# Fitting a minibinder to a DUF3887 domain

How does a small helical protein grip a surface where tyrosine and phenylalanine rings lie among lysines, arginines and acidic residues? It has to cover the nonpolar atoms without stranding a charge away from water. That is the problem posed by this site on a DUF3887 domain-containing protein from Planktosalinus.

The target sequence: MKQVSPFLMLLFLVTSFTYSQTFKIDSANFDELIAQVYGERAQDLIYKDSKVLETYKSILNRLEIIKSSEEVKGDYQFLSTVPSYKPLNQVFSPKNFNPYNYKMDFFRKDETVYYVVDNTEYVILIKPLK

The starting minibinder, 68 residues long: MSKEEKKLLSELVSEALKSAKNEDSRKKLEKIAKELKAMASDGEDFDDDDFQALIHKLTQLIIEADNQ

Predicted starting complex, target first:
């Protein structure tokens, strides 16, 4: 039996090479993100009860933004089709994205939810609770 | 569902109903209240993701009403 040439193996590595970069929303930004959506209601709606606060922090813990050359495998929704609370005044970037501003499916069971950011390589994913 | 969890959800439903300004919002809230009552009657606990999903949904409906 002939083994695969080292040159052919290198060609497969080069032609199969994809890039991805993962962004997590910094938990230090939580208060600002909440304030942008809830304003003066933040204290009595979000911070007063620890179960509510835990719920909202869970969203950030399970959310990732990926910039990738690969297409999403399986079902996804375009971000532009997701209703938002406040007008979008900026071009999307991981630094300016506020998930609380969108009516996303943050609590789907047993599978990750994908949102493709239109006309970009960014994908927002939300992992299920464990 | 624990007594504390029932109390929280009941308070959120009450606040959301108080804030509701249209029939569509009221119908959504009535559906949620009916589902909560059914789950409480069955004696089954929420898993954590069902409970958190409901907290988020009710909180969202309250802020939507405030913005109208």
């Amino acid at each position: 039996m002939k083994q695969v040439s080292p040159f052919l193996m290198l060609l497969f590595l080069v032609t199969s090479f994809t890039y991805s970069q993962t962004f997590k929303i910094d938990s230090a930004n939580f208060d600002e993100l909440i304030a942008q959506v809830y304003g003066e209601r933040a204290q009595d709606l979000i911070y007063k009860d620890s179960k509510v606060l835990e719920t909202y922090k869970s969203i950030l813990n399970r959310l990732e933004i990926i910039k990738s050359s690969e297409e999403v495998k399986g079902d996804y929704q375009f971000l532009s089709t997701v209703p938002s609370y406040k007008p979008l005044n900026q071009v999307f970037s991981p630094k300016n994205f506020n998930p609380y501003n969108y009516k996303m499916d943050f609590f789907r069971k047993d599978e990750t939810v994908y949102y493709v950011v239109d006309n970009t390589e960014y994908v927002i994913l939300i992992k299920p609770l464990k | 569902m624990s007594k504390e969890e029932k109390k929280l959800l009941s308070e959120l439903v009450s606040e959301a109903l108080k804030s509701a300004k249209n029939e569509d919002s009221r119908k959504k809230l009535e559906k949620i209240a009916k589902e909560l009552k059914a789950m409480a009657s069955d004696g089954e606990d929420f898993d954590d993701d069902d409970f958190q999903a409901l907290i988020h949904k009710l909180t969202q409906l309250i802020i939507e009403a405030d913005n109208q």

Nothing here is measured; every structure and outcome is a computed prediction.

The binder meets the target mainly through helix 3, with help from helix 1 and a loop. Each candidate mutates the best design so far, called the reference, and is compared with it. Mutations always refer to the binder.

## E5R, I63V and E64Y

With these mutations in place, the binder is predicted to bind far worse. In helix 3 of the reference, I63 rests against target Y38, R41 and L45, and E64 pairs with target K103. E5, in helix 1, only grazes target K51. Trimming I63 or losing the salt bridge could be costly, but the candidate has no reliable bound structure to check.

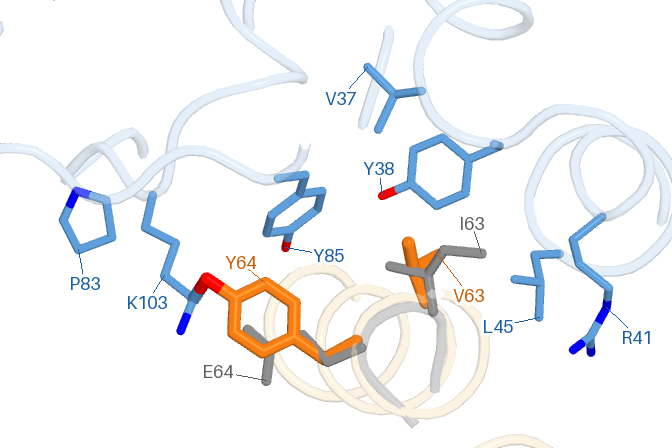
I63V and E64Y, with old side chains in gray, new ones in orange and target residues, including Y38, R41, L45, Y85 and K103, in blue. These views use one predicted model apiece and draw its polar contacts as dashes; the text goes by what most predictions agree on, which may be fewer bonds.

## Q52D

Computed binding after Q52D is far worse than the reference's. In helix 3, Q52 touches target T55, F107 and L129 and hydrogen-bonds to target S58. Aspartate gains a salt bridge to target K51 and a hydrogen bond to T55, but leaves S58 and L129. The new bonds apparently do not repay the cost of a shorter, charged side chain.

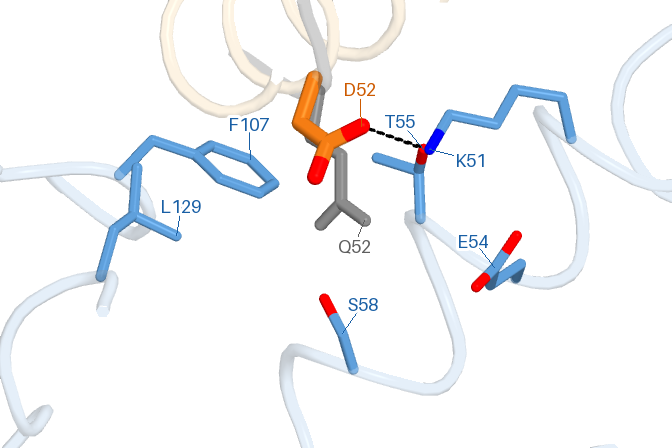
Q52D beside target K51, T55, S58, F107 and L129.

## A53K and I55V

These helix 3 mutations are expected to make the binder much less potent. Lysine keeps alanine's contact with target F107. I55 spans target K51, V52 and T55, whereas valine reaches only V52. Thinner packing is a plausible cause, though the lysine may share the blame.

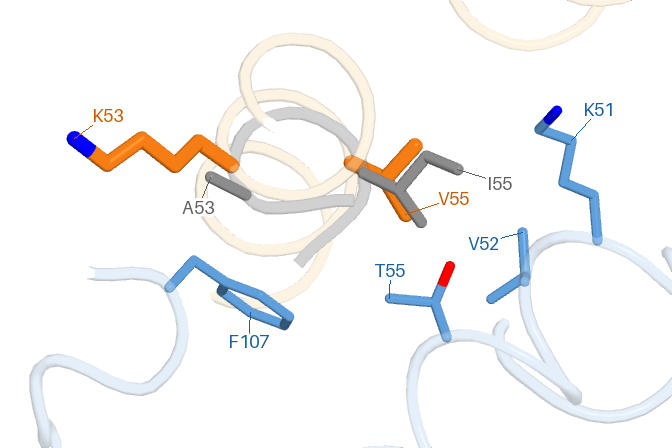
I55V and A53K with target K51, V52, T55 and F107.

## D50F and A53Q

Following D50F and A53Q, the modelled complex is far less stable. Early in helix 3, D50 gives up its salt bridge to target K109 for a ring with no lasting partner. The new glutamine hydrogen-bonds to the backbone of target F107, and binder D49 now pairs with K109, but these gains seem insufficient.

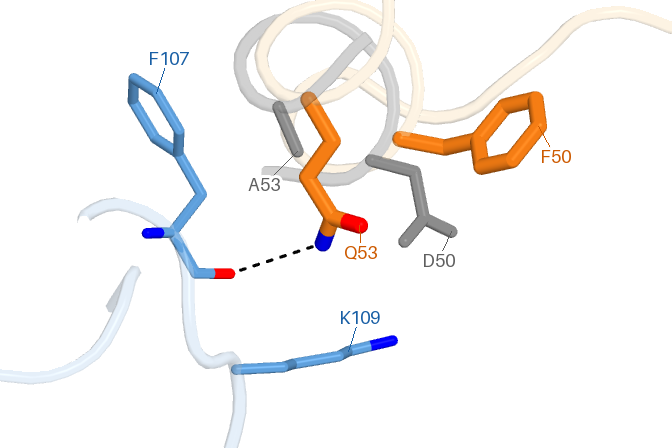
A53Q and D50F near target F107 and K109.

## F51E, Q52Y and A53I

This variant is predicted to bind far worse. In the reference, F51 leans on target K51, while Q52 and A53 meet target F107. With all three neighbours replaced, the binder cannot be placed confidently, so the contacts offer no specific explanation.

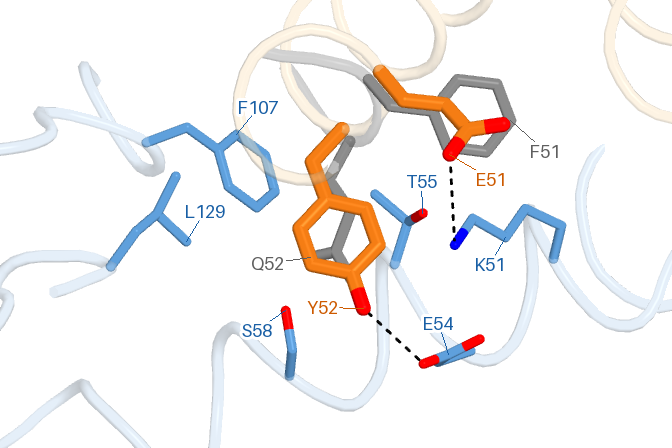
Q52Y and F51E with target K51, T55, F107 and L129.

## A53R

With A53R alone, predicted binding is worse. Arginine touches target F107 just as alanine does, so the contacts do not explain the loss. One possibility is that a long, positive side chain is unwelcome next to target R108 and K109.

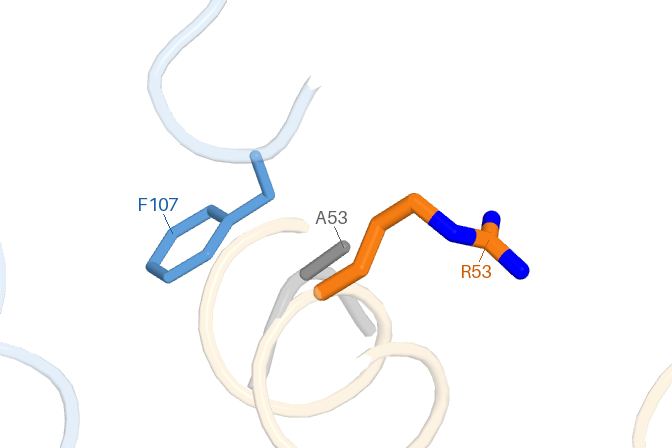
A53R beside target F107.

## H56E

Modelled binding after H56E falls far below the reference's. Midway along helix 3, H56 sits against the rings of target Y56, F106 and F107. The glutamate version yields no dependable complex, perhaps because this aromatic patch cannot replace the water that a carboxylate must shed.

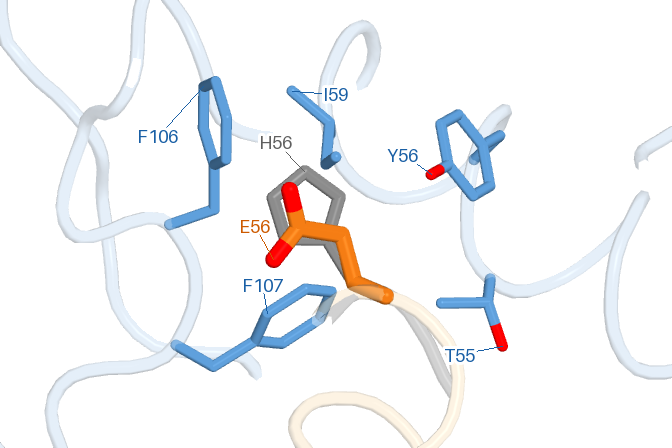
H56E among target Y56, F106 and F107.

## I55F

I55F is expected to leave the binder far less potent. Isoleucine fits against target K51, V52 and T55, but with phenylalanine no convincing binding arrangement emerges. The ring may be too bulky; taken with the earlier valine, this suggests a narrow size preference.

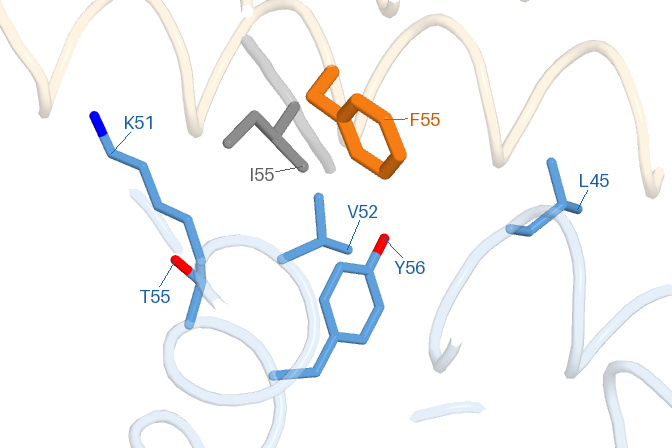
I55F near target K51, V52, T55 and Y56.

## H56V

Following H56V, the computed complex is more stable, and this candidate becomes the reference. Valine keeps histidine's contacts with target Y56 and F107 but not F106, and a few contacts elsewhere disappear. Extra packing therefore does not explain the gain. Given the glutamate result, the patch may favor a nonpolar side chain that is cheap to bury.

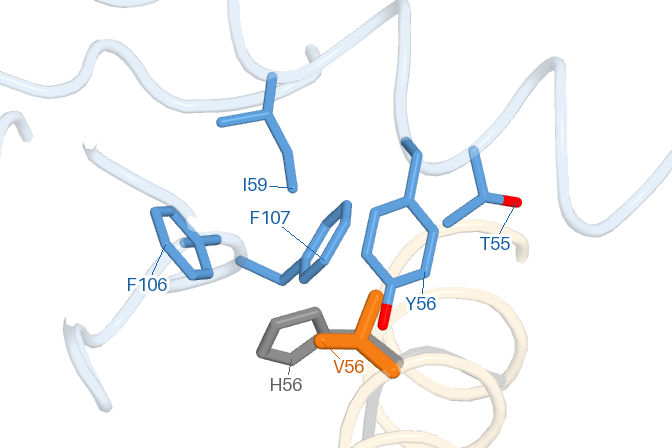
H56V among target Y56, F106 and F107.

## E15A, E64Y and D66R

This variant binds far worse in the prediction. Binder E15, in helix 1, and D66, late in helix 3, both form salt bridges with target R41, while E64 pairs with target K103. All these bridges vanish, and R66 puts a positive charge beside R41. Lost charge complementarity is the likely cause, though no single mutation is isolated.

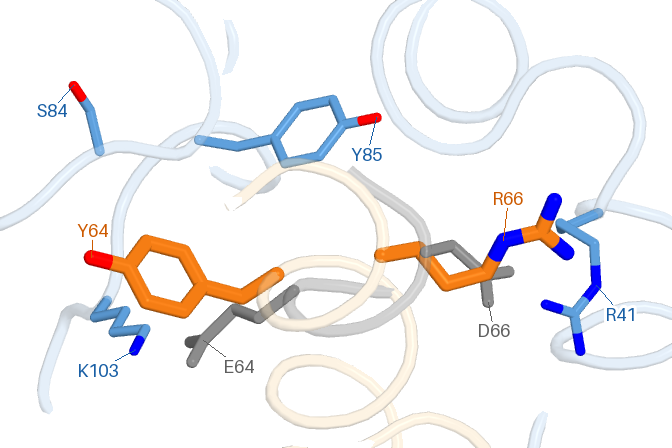
E64Y and D66R with target R41, Y85 and K103.

## F51Y and Q52M

With F51Y and Q52M in place, predicted binding improves, and both join H56V in the reference. Tyrosine preserves the ring contact with target K51. Methionine retains glutamine's contacts with target T55 and F107 and adds K51, while binder V56 now reaches target F106. A flexible, nonpolar chain may suit position 52, but either mutation could be responsible.

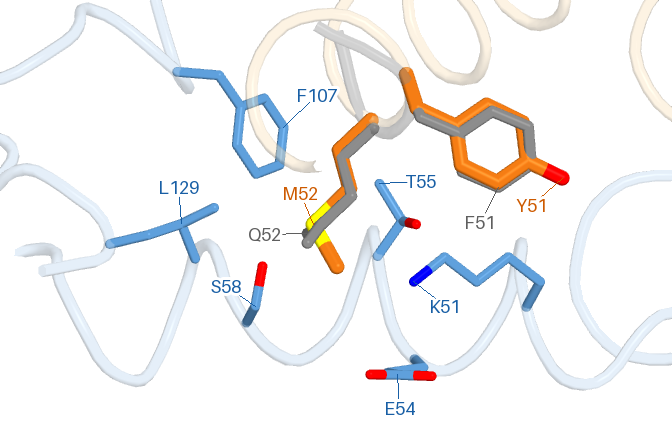
Q52M and F51Y beside target K51, T55 and F107.

## M52Y, I55F and E64Y

Computed binding after these mutations is far worse than the reference's. Rings replace M52 and I55, which both touch target K51 and T55, and E64, the partner of target K103. No trustworthy bound structure results. I55F was damaging alone earlier and may suffice to explain this.

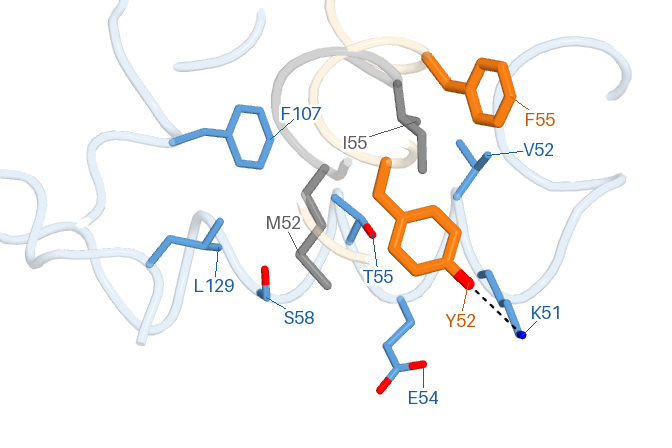
M52Y and I55F near target K51, V52, T55 and F107.

## L8E and Q60M

This pair is expected to make the binder much less potent. From helix 1, L8 covers target D49, K51 and V52. Glutamate loses that packing and brings a negative charge close to target D49. In helix 3, methionine keeps Q60's contact with target Y85, leaving L8E the likelier culprit.

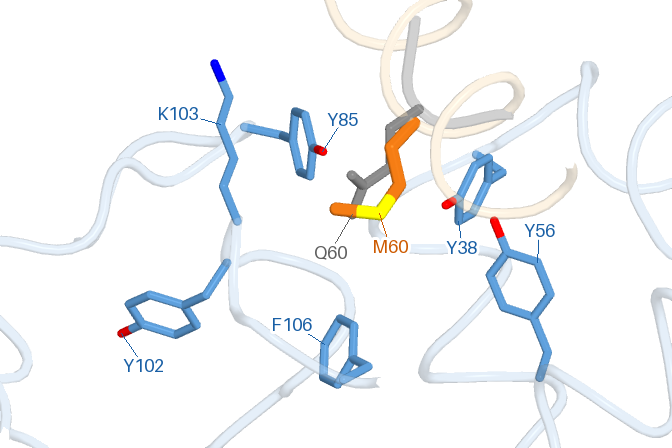
Q60M with target Y38, Y85, Y102 and F106.

## T59N

Following T59N, the modelled complex is less stable. In helix 3, T59 nestles against target Y38 and Y56. Asparagine instead touches target L45 and hydrogen-bonds to its backbone and to Y56. Meanwhile binder L8 loses its packing, suggesting that the new bonds come with a shift in how the binder sits.

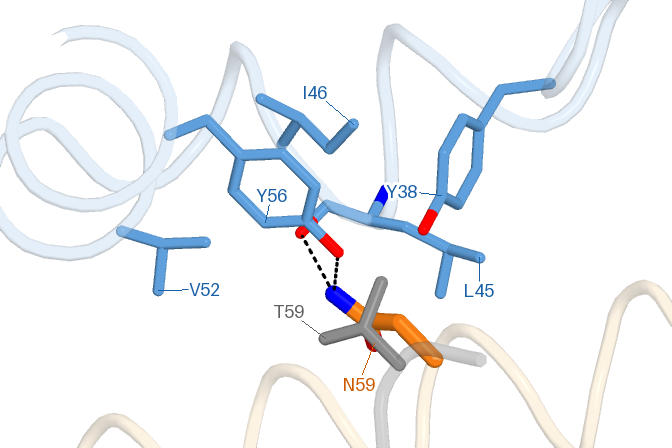
T59N among target Y38, L45 and Y56.

## N22S, D24K and E64D

This variant is predicted to bind better, and all three mutations enter the reference. Binder positions 22, in a loop, and 24, in helix 2, make no persistent target contact before or after. D64 keeps glutamate's hydrogen bond to target Y85 and salt bridge to target K103. The contacts do not explain the improvement, which could come from the shorter acid or from effects on the binder's fold.

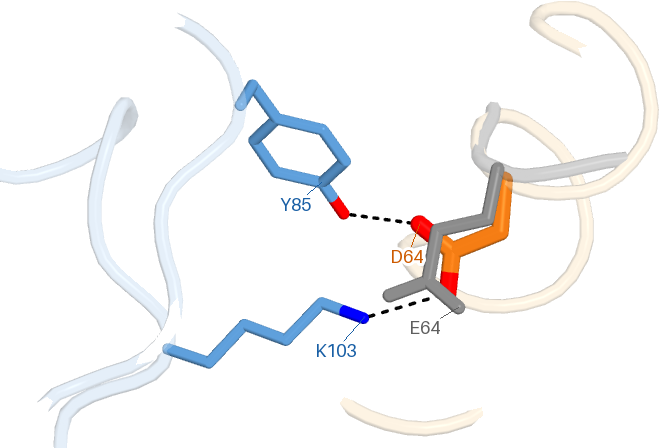
E64D beside target Y85 and K103.

## K7R and T59N

With K7R and T59N in place, predicted binding is far worse. Position 7, in helix 1, has no steady target partner either way. N59 again trades packing against target Y38 and Y56 for hydrogen bonds, and binder L8 again disengages. The repetition points toward T59N, without clearing K7R.

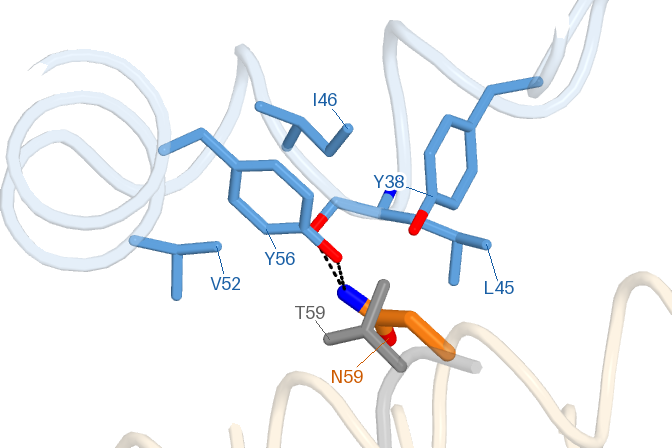
T59N with target Y38, L45, V52 and Y56.

## What this target wants

The best design carries N22S, D24K, F51Y, Q52M, H56V and E64D. It has a confidently modelled interface and is predicted to bind far better than the start.

Its sequence: MSKEEKKLLSELVSEALKSAKSEKSRKKLEKIAKELKAMASDGEDFDDDDYMALIVKLTQLIIDADNQ

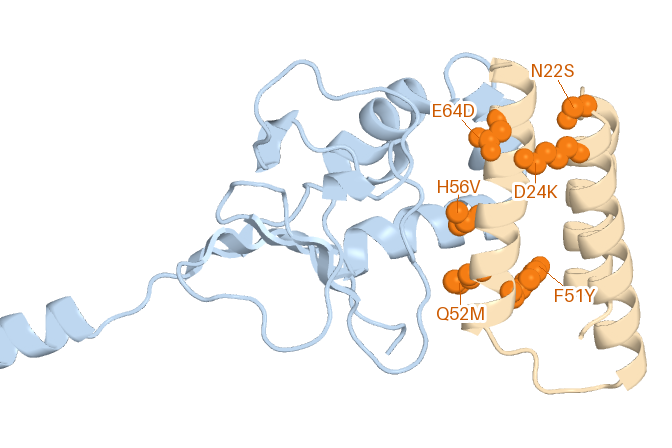
The final complex, with the target in pale blue, the binder in pale orange and mutated side chains as orange spheres.

The predictions favor a largely nonpolar face on helix 3 with modestly sized side chains. That means isoleucine at 55 against target V52 and T55, valine at 56 against target Y56 and F106, and threonine at 59 against target Y38 and Y56. Binder L8, I62 and I63 extend the packing, and tyrosine at 51 with methionine at 52 is favored as a pair.

Around this face, the favored designs keep acids opposite the target's positive charges: binder E15 and D66 for R41, D47 and D50 for K109, and D64 for K103.

Single mutations argue against aspartate at 52, arginine at 53, phenylalanine at 55, glutamate at 56 and asparagine at 59. Combined mutations suggest, less directly, keeping A53 small, L8 nonpolar and the surrounding salt bridges intact. In these predictions, a new hydrogen bond is a poor trade when it costs existing packing.